The target is a GntR family transcriptional regulator from Spirosomataceae, possibly a single domain of it: MEFSDKQPIYLQIADYVCEQILQQAWPPGERIPSVRDLGSSLEVNPNTAMRAFDYLQQQGILYNKRGMGYYAADDAPDRVRAMRRARFLDVELPNVFRTMTLLGITIADLETRFNTFQLAAAS

The starting design is a 67-residue minibinder: PTPAEALAEFMVDFQEGFEAFGAAFVANRKRKGVSEEQIDAEAEARQKAHAYVKKQLWPLLDELKNQ

A model of the two together, with the target as the first chain:
Amino acid sequence: MEFSDKQPIYLQIADYVCEQILQQAWPPGERIPSVRDLGSSLEVNPNTAMRAFDYLQQQGILYNKRGMGYYAADDAPDRVRAMRRARFLDVELPNVFRTMTLLGITIADLETRFNTFQLAAAS
Amino acid sequence: PTPAEALAEFMVDFQEGFEAFGAAFVANRKRKGVSEEQIDAEAEARQKAHAYVKKQLWPLLDELKNQ
């Protein structure tokens, strides 16, 4: 797995885990790979994978079933969608708005671009 | 290994040992006919203790990495 310098590695591993949950590779109620197994498959230190799991447990996305391993919560896909929506709306979008103000880009300009994007995605 | 590397390896071993102990403990309680509700309560208590210890170790690991 290739990592960016834009955020801590454990948060990038957390995003990977969330993606697997959304794609149903790790469905709710089934055990997900151990920290050592995930560390081996992603070629990262197991301690860093463990930090990602602890973070996702704090977010309610993962839980440790009777202390016997990590599992996706029953509502994990909904929690992942909510978390990504909040990050986009509350963190990423304000940065976009600041740039738009500096460059004189209007909401009308965005509407045109969005409509073009949706037409391309539908083809 | 550095002190940070040693602590990081210990933390992974601590997690794996906790999971193995939990599996053995639950199996034994089921064998003795303990209710699922009581087994859940026992597991919750163990998980709280384990989480408390980990909460103390993450800042220590970060501190050691900065030395």
């Amino acid at each position: 797995m290739e990592f960016s310098d834009k955020q801590p590695i454990y948060l990038q591993i957390a995003d990977y885990v969330c993606e697997q949950i959304l794609q149903q590779a790790w469905p709710p109620g089934e055990r997900i790979p151990s920290v050592r197994d995930l560390g081996s498959s992603l070629e990262v230190n197991p301690n860093t994978a463990m930090r990602a799991f602890d973070y996702l447990q704090q977010q309610g996305i993962l839980y440790n079933k009777r202390g016997m391993g990590y599992y996706a919560a029953d509502d994990a896909p909904d929690r992942v969608r909510a978390m990504r929506r909040a990050r986009f709306l509350d963190v990423e979008l304000p940065n976009v708005f600041r740039t738009m103000t500096l460059l004189g880009i209007t909401i009308a300009d965005l509407e045109t671009r969005f409509n073009t994007f949706q037409l391309a995605a539908a083809s | 290994p550095t002190p940070a590397e040693a602590l990081a390896e210990f933390m992974v071993d601590f997690q794996e040992g906790f999971e193995a102990f939990g599996a053995a403990f639950v199996a034994n309680r089921k064998r003795k006919g303990v209710s699922e509700e009581q087994i859940d309560a026992e597991a919750e208590a163990r998980q709280k203790a384990h989480a408390y210890v980990k909460k103390q170790l993450w800042p220590l690991l970060d501190e050691l990495k900065n030395q």

The site on the target spans helical residues R36, P46, N47, M50, R51, D54, Q57 and Q58, strand residues N64, M68 and Y70, and loop residues R66 and G67. The binder meets it with two helices. Below, swaps are always in the binder, and the target's residues are marked as such. All structures and binding effects are computational predictions, with no experimental measurement behind them. Each mutant is made from the working design, the best so far, and compared with it.

## Mutant 1: V12A

Problem: What happens when V12A shortens a side chain on helix 1?

Solution: The swap is expected to reduce affinity. V12 rests against target R36, P46 and N47, and alanine probably leaves that space underfilled. The mutant cannot be placed reliably on the target, so its contacts are unknown. The starting design stays.

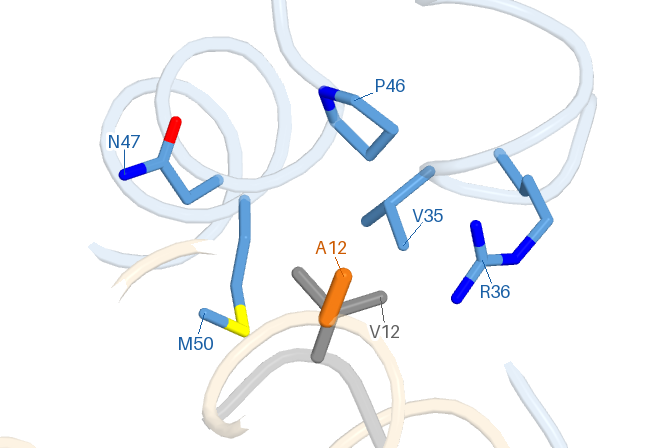
V12A near target R36, P46 and N47, with the old side chain gray, the new one orange and the target's residues blue. Here and below, any dashes link polar atoms that lie close in one sampled model; the discussion ignores those that don't recur across predictions.

## Mutant 2: V12T, I39R, D62S

Problem: How does V12T on helix 1 fare alongside I39R and D62S on helix 2?

Solution: Computed binding goes down sharply, again without a trustworthy pose. Threonine makes position 12 more polar, arginine puts positive charge where I39 lay against target R66, and serine cannot replace the salt bridge from D62 to target R51. Any of these could contribute, and none is kept.

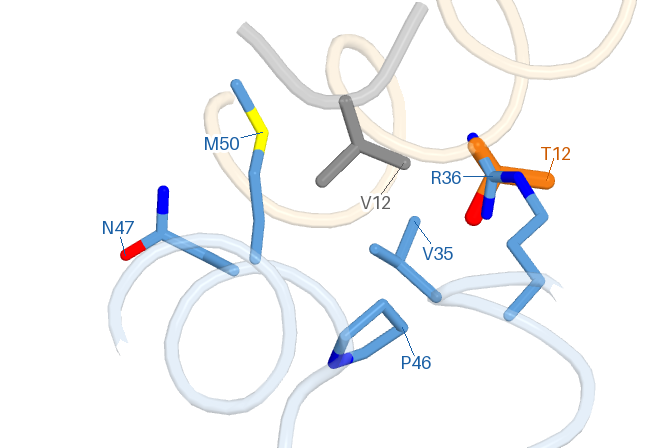
V12T, laid onto the earlier design's pose, near target R36, P46 and N47.

## Mutant 3: R46Y

Problem: What does R46Y, an aromatic ring in place of a charge on helix 2, do?

Solution: It is expected to enhance affinity. R46 hydrogen-bonds to the backbone of target R66; tyrosine keeps that bond and also packs against the residue. A neutral ring plausibly makes a better neighbour for arginine than another positive charge. Nearby, binder Q47 trades a hydrogen bond to the backbone of target G67 for one to that of target N64. R46Y enters the working design.

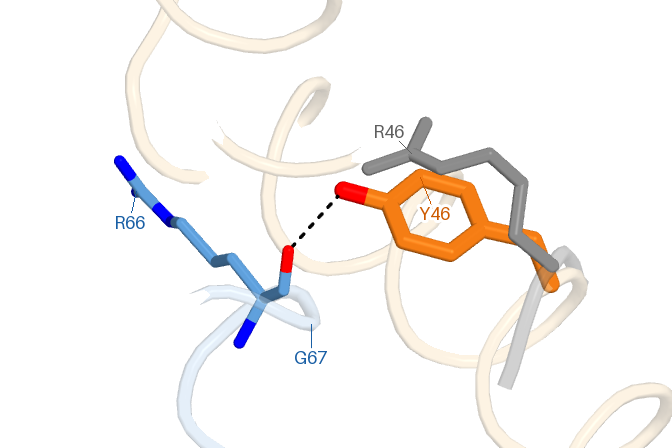
R46Y beside target R66 and G67.

## Mutant 4: K30H, Q47T, A51L

Problem: Does combining K30H on helix 1 with Q47T and A51L on helix 2 change the prediction?

Solution: The combination is favored by the calculation. K30 held a positive charge near target R66, which the mostly neutral histidine only grazes. T47 still lies against target R66 but gives up glutamine's hydrogen bonds to the target backbone. L51 reaches target D54 and Q57, where alanine had no lasting contact. Relief of repulsion and added packing are both possible explanations, and this mutant cannot separate them. All three swaps are carried forward.

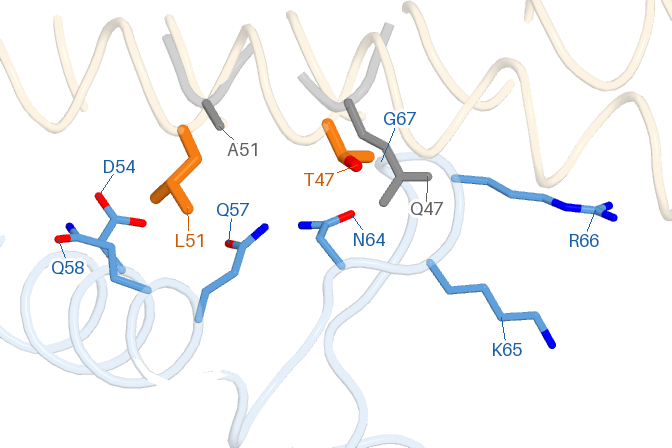
Q47T and A51L with target D54, Q57, N64 and R66.

## Mutant 5: A23E

Problem: What follows when A23E adds an acid to helix 1?

Solution: The swap is predicted to be tolerated, with no clear gain. Glutamate leans on target M68 much as alanine does, and its charge finds no partner. The working design keeps A23.

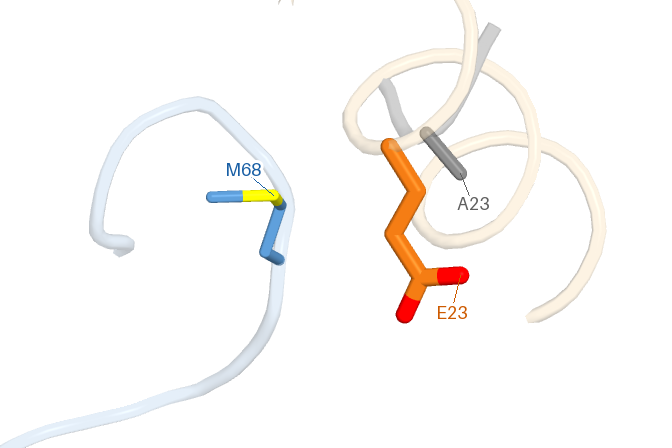
A23E next to target M68.

## Mutant 6: F18M

Problem: How does F18M, which trades a ring on helix 1 for a flexible chain, compare?

Solution: Computed binding is about the same. Both side chains cover target G67, suggesting that this contact needs nonpolar surface without requiring a ring. F18 stays.

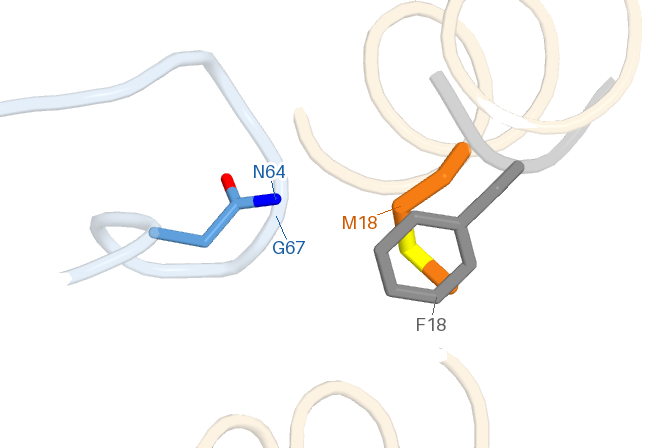
F18M near target N64 and G67.

## Mutant 7: D40F

Problem: What is the effect of D40F on helix 2?

Solution: It is predicted to be damaging. D40 forms a salt bridge with target R66, whereas phenylalanine makes no persistent contact with the target. Binder E36 also loses its backbone hydrogen bond to that arginine. The lost charge pair is the likely cost, and D40 is retained.

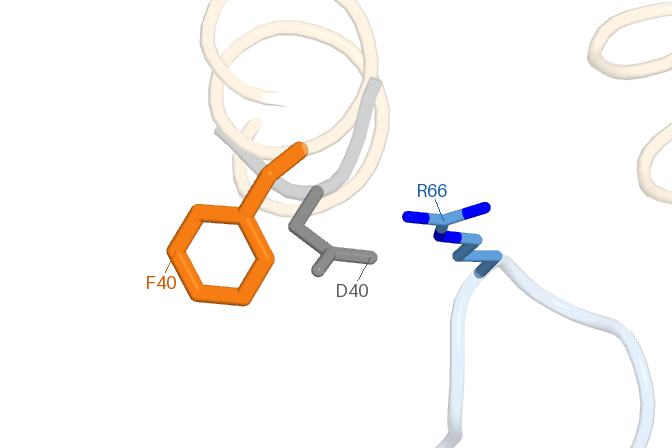
D40F beside target R66.

## Mutant 8: G22A

Problem: Does the methyl group that G22A adds to helix 1 matter?

Solution: The calculation shows little difference. Glycine only brushes target R66 and M68. Alanine settles against target G67, but binder T47 loses its packing with target R66, perhaps offsetting the gain. The swap is not adopted.

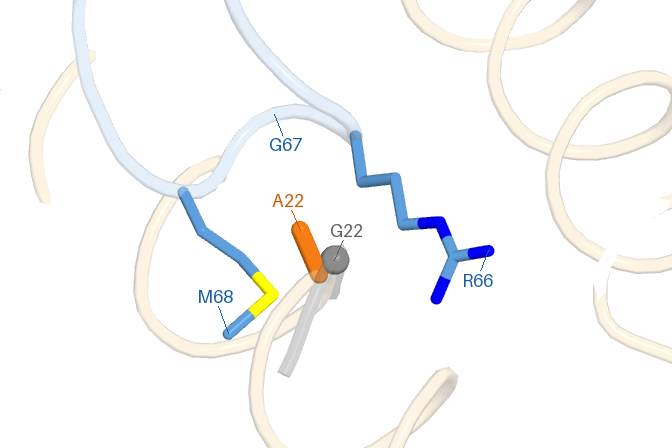
G22A among target R66, G67 and M68.

## Mutant 9: L51A

Problem: What happens when L51A restores the original alanine on helix 2?

Solution: The reversal is predicted to be tolerated. Leucine's packing on target D54 and Q57 shrinks to a faint touch on the latter, at no clear cost. This suggests that mutant 4 owed more to K30H, Q47T or both. The working design keeps L51.

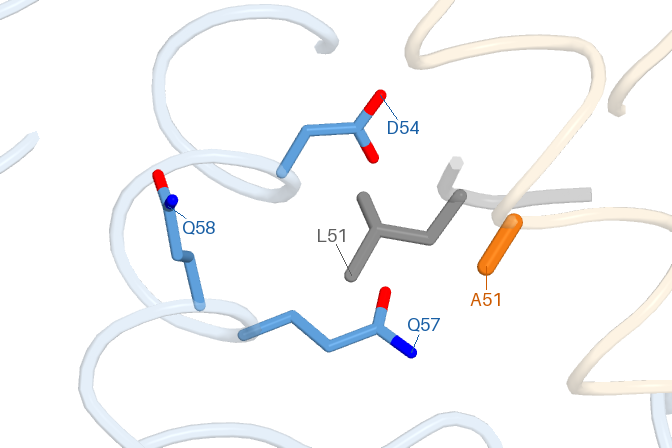
L51A facing target D54, Q57 and Q58.

## Mutant 10: L61Q

Problem: How does L61Q, a polar residue for a nonpolar one on helix 2, fare?

Solution: Computed binding goes up. Leucine scarcely reaches target N47, while glutamine hydrogen-bonds to it, and the backbone of binder A8 gains a bond to the same residue. Amides can both donate and accept hydrogen bonds, which probably makes glutamine a good match for this asparagine. L61Q joins the working design.

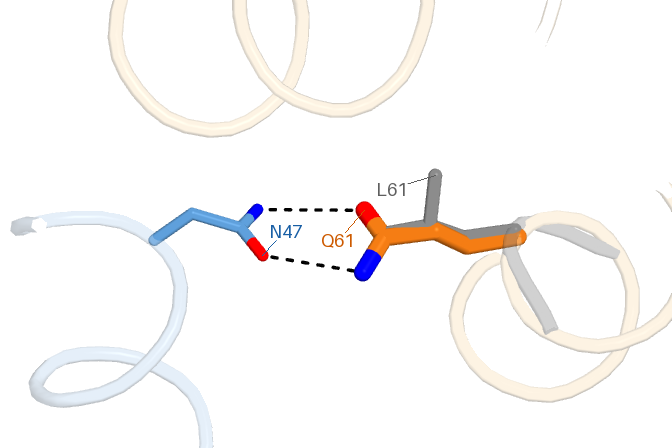
L61Q beside target N47.

## Mutant 11: A8T, V26W, D40E

Problem: What comes of enlarging three side chains, with A8T and V26W on helix 1 and D40E on helix 2?

Solution: The set is disfavored by the calculation. T8 still touches target N47 but loses the backbone hydrogen bond. W26 lies against target R66 and M68 as valine did, and E40 preserves the salt bridge to target R66. However, binder E36 loses its bonds to that arginine, and binder V12 leaves target P46. The extra bulk may shift the fit, though no single swap can be blamed. All are discarded.

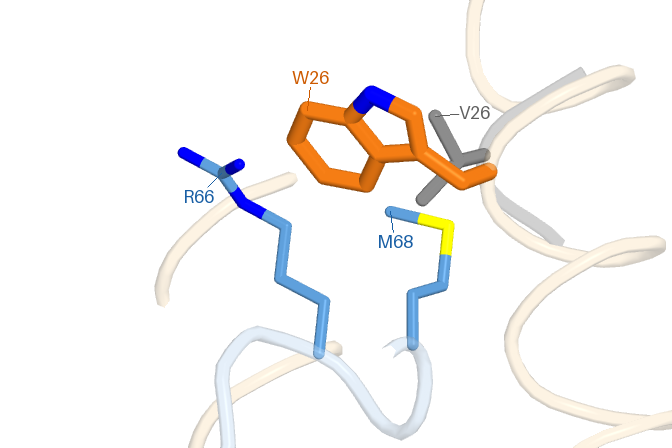
V26W with target R66 and M68.

## Mutant 12: K55N

Problem: What changes when K55N removes a charge from helix 2?

Solution: Predicted affinity holds about level. Lysine packs against target Q58 and asparagine hydrogen-bonds to it instead, while binder L51 loses touch with that residue. The trade appears even, and K55 remains.

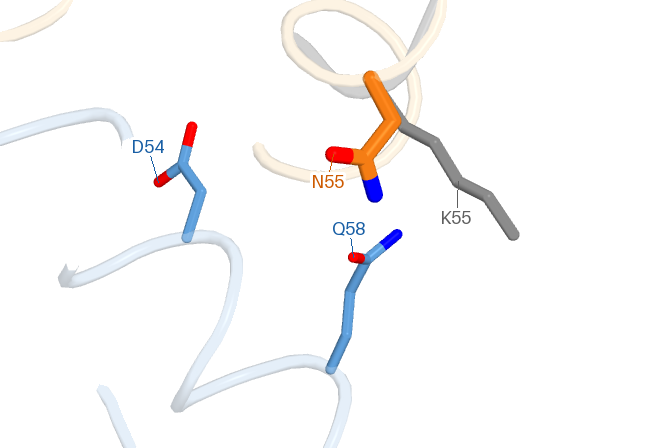
K55N near target D54 and Q58.

## Mutant 13: E19L, A43G, K55P

Problem: How does the design respond to E19L on helix 1 with A43G and K55P on helix 2?

Solution: The mutant is predicted to be severely damaging. L19 packs on target M68, which glutamate only skimmed, but G43 and P55 largely give up the contacts with target R66 and Q58, respectively. Binder Y46 and T47 also let go of target R66. Glycine and proline both tend to destabilize helices, so a disturbed helix 2 is a plausible cause, although the swaps are not tested separately. None is kept.

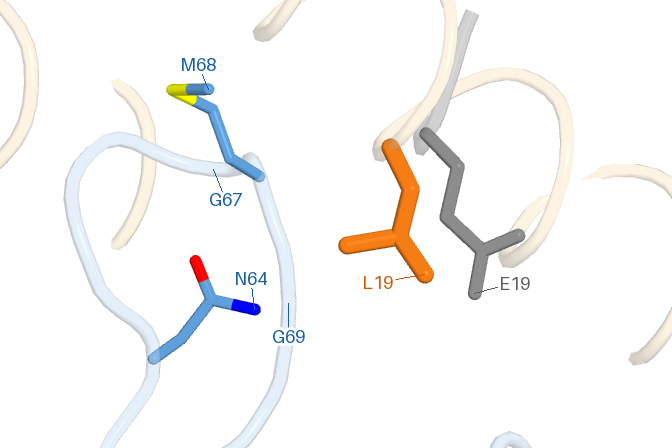
E19L near target G67, M68 and G69.

## Mutant 14: W58I

Problem: What does W58I, a smaller nonpolar residue on helix 2, do?

Solution: It is expected to reduce affinity greatly. Tryptophan spreads across target N47, M50, R51 and D54 and hydrogen-bonds to the last of these. Isoleucine makes only a glancing contact with target D54. Nonpolar character alone apparently cannot replace the broad ring and its NH donor, so W58 stays.

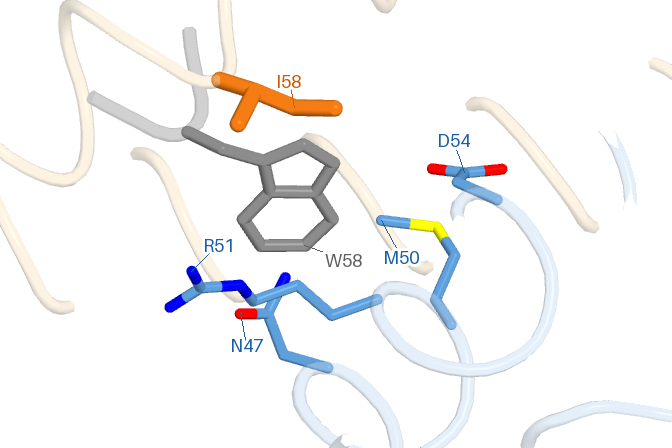
W58I with target N47, M50, R51 and D54.

## Mutant 15: E19Q, D40E, Y46K

Problem: What is the result of E19Q on helix 1 together with D40E and Y46K on helix 2?

Solution: The calculation strongly disfavors this mutant. Q19 gains packing on target G67 and a hydrogen bond to the backbone of target M68. Yet neither E40 nor K46 holds a stable target contact, and binder I39 also leaves target R66. The loosened grip on that arginine probably explains the drop. Since E40 kept its salt bridge in mutant 11, its behaviour seems to depend on the accompanying swaps. The working design is unchanged.

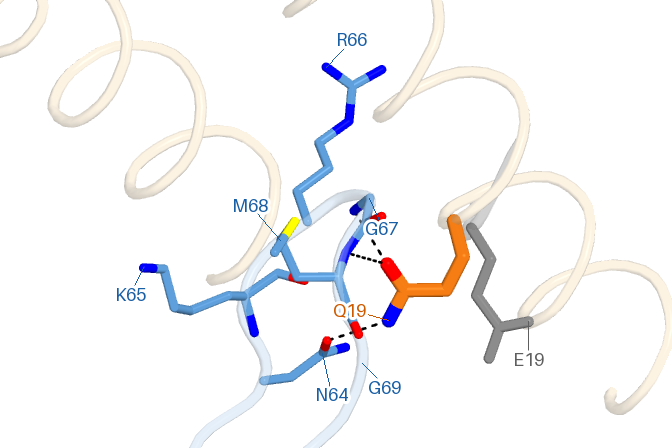
E19Q near target G67, M68 and G69.

## Mutant 16: A8L

Problem: How does A8L, a larger nonpolar residue near the start of helix 1, compare?

Solution: Computed binding falls steeply. Leucine still touches target N47, but the backbone hydrogen bond disappears, as it did with threonine in mutant 11. Binder Q15 also loses its packing on target M50. A small side chain probably lets the helix approach closely enough for that bond. A8 is retained.

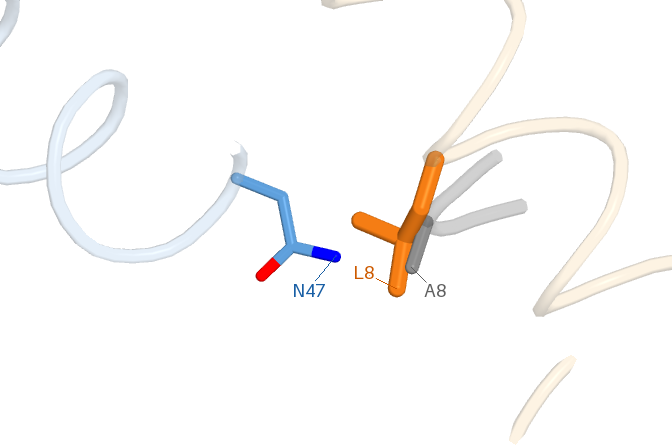
A8L beside target N47.

## Mutant 17: E36R

Problem: What happens when E36R reverses a charge on helix 2?

Solution: The swap is expected to reduce affinity. E36 holds target R66 through a salt bridge and a backbone hydrogen bond. The new arginine hardly meets it, and binder I39 loses its contact there too. Replacing attraction with repulsion is the likely reason, and E36 stays.

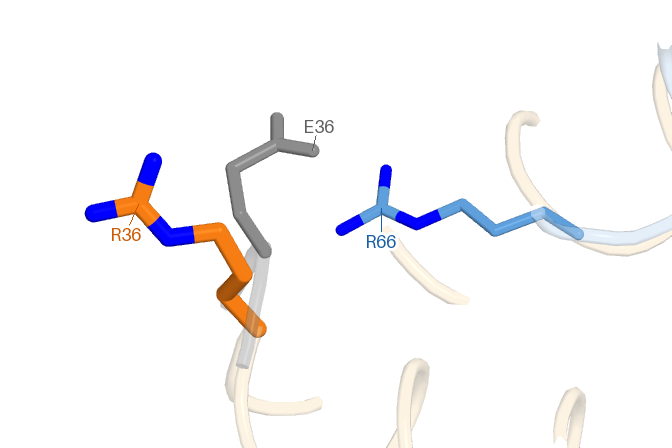
E36R beside target R66.

## Mutant 18: A23N

Problem: Does A23N, a neutral polar swap on helix 1, make a difference?

Solution: Computed binding is essentially unchanged. Alanine now only grazes target M68, and asparagine packs against it without a clear benefit. Together with A23E, this suggests a permissive position. The swap is left out.

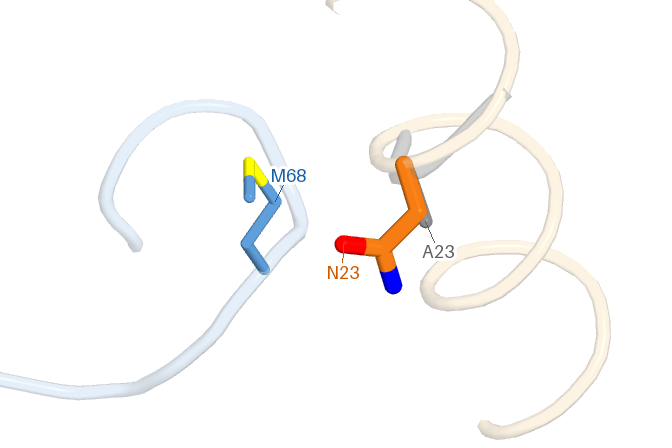
A23N next to target M68.

## Mutant 19: Y46R

Problem: What does Y46R, a return to the original residue on helix 2, do in the present design?

Solution: It is disfavored by the calculation. Tyrosine's packing and its hydrogen bond to the backbone of target R66 give way to a marginal contact, and binder T47 also slips off that residue. This agrees with mutant 3 in suggesting that a neutral ring suits the spot better than a positive charge. Y46 stays.

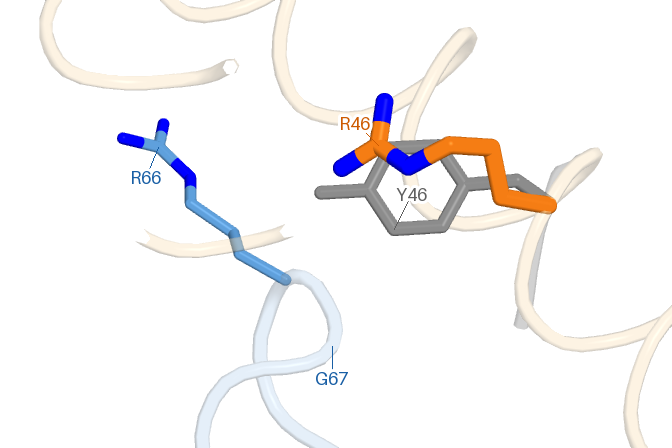
Y46R beside target R66 and G67.

## What this target wants

The best design overall is mutant 10, which carries K30H, R46Y, Q47T, A51L and L61Q: PTPAEALAEFMVDFQEGFEAFGAAFVANRHRKGVSEEQIDAEAEAYTKAHLYVKKQLWPLQDELKNQ

It is predicted to bind far better than the starting design, and its interface is modelled with confidence.

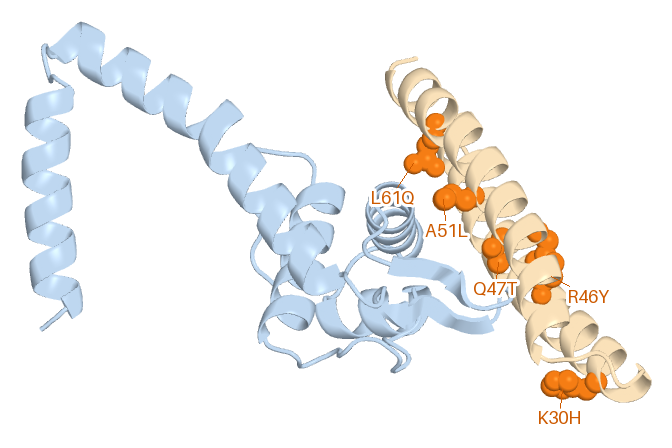
The final complex, with the target pale blue, the binder pale orange and side chains that differ from the start as orange spheres.

The predictions favor surrounding target R66 with complementary chemistry: acids at binder positions 36 and 40, and tyrosine at 46 for packing and a hydrogen bond to the target backbone. Binder V26, I39, A43 and T47 complete that enclosure. Positive charge at 36 or 46 is disfavored, as is phenylalanine at 40.

Around target N47, the predictions favor a small alanine at binder position 8, valine at 12 and a hydrogen-bonding glutamine at 61. They strongly favor tryptophan at 58, spanning target N47, M50, R51 and D54. The modelled salt bridges from binder E16, K54 and D62 to target R36, D54 and R51, respectively, are never tested alone.

Binder positions 18, 22, 23, 51 and 55 accept the single swaps tried with little predicted effect. The calculations argue against enlarging position 8, shrinking 12 or 58, and, on less direct evidence, putting glycine or proline into helix 2.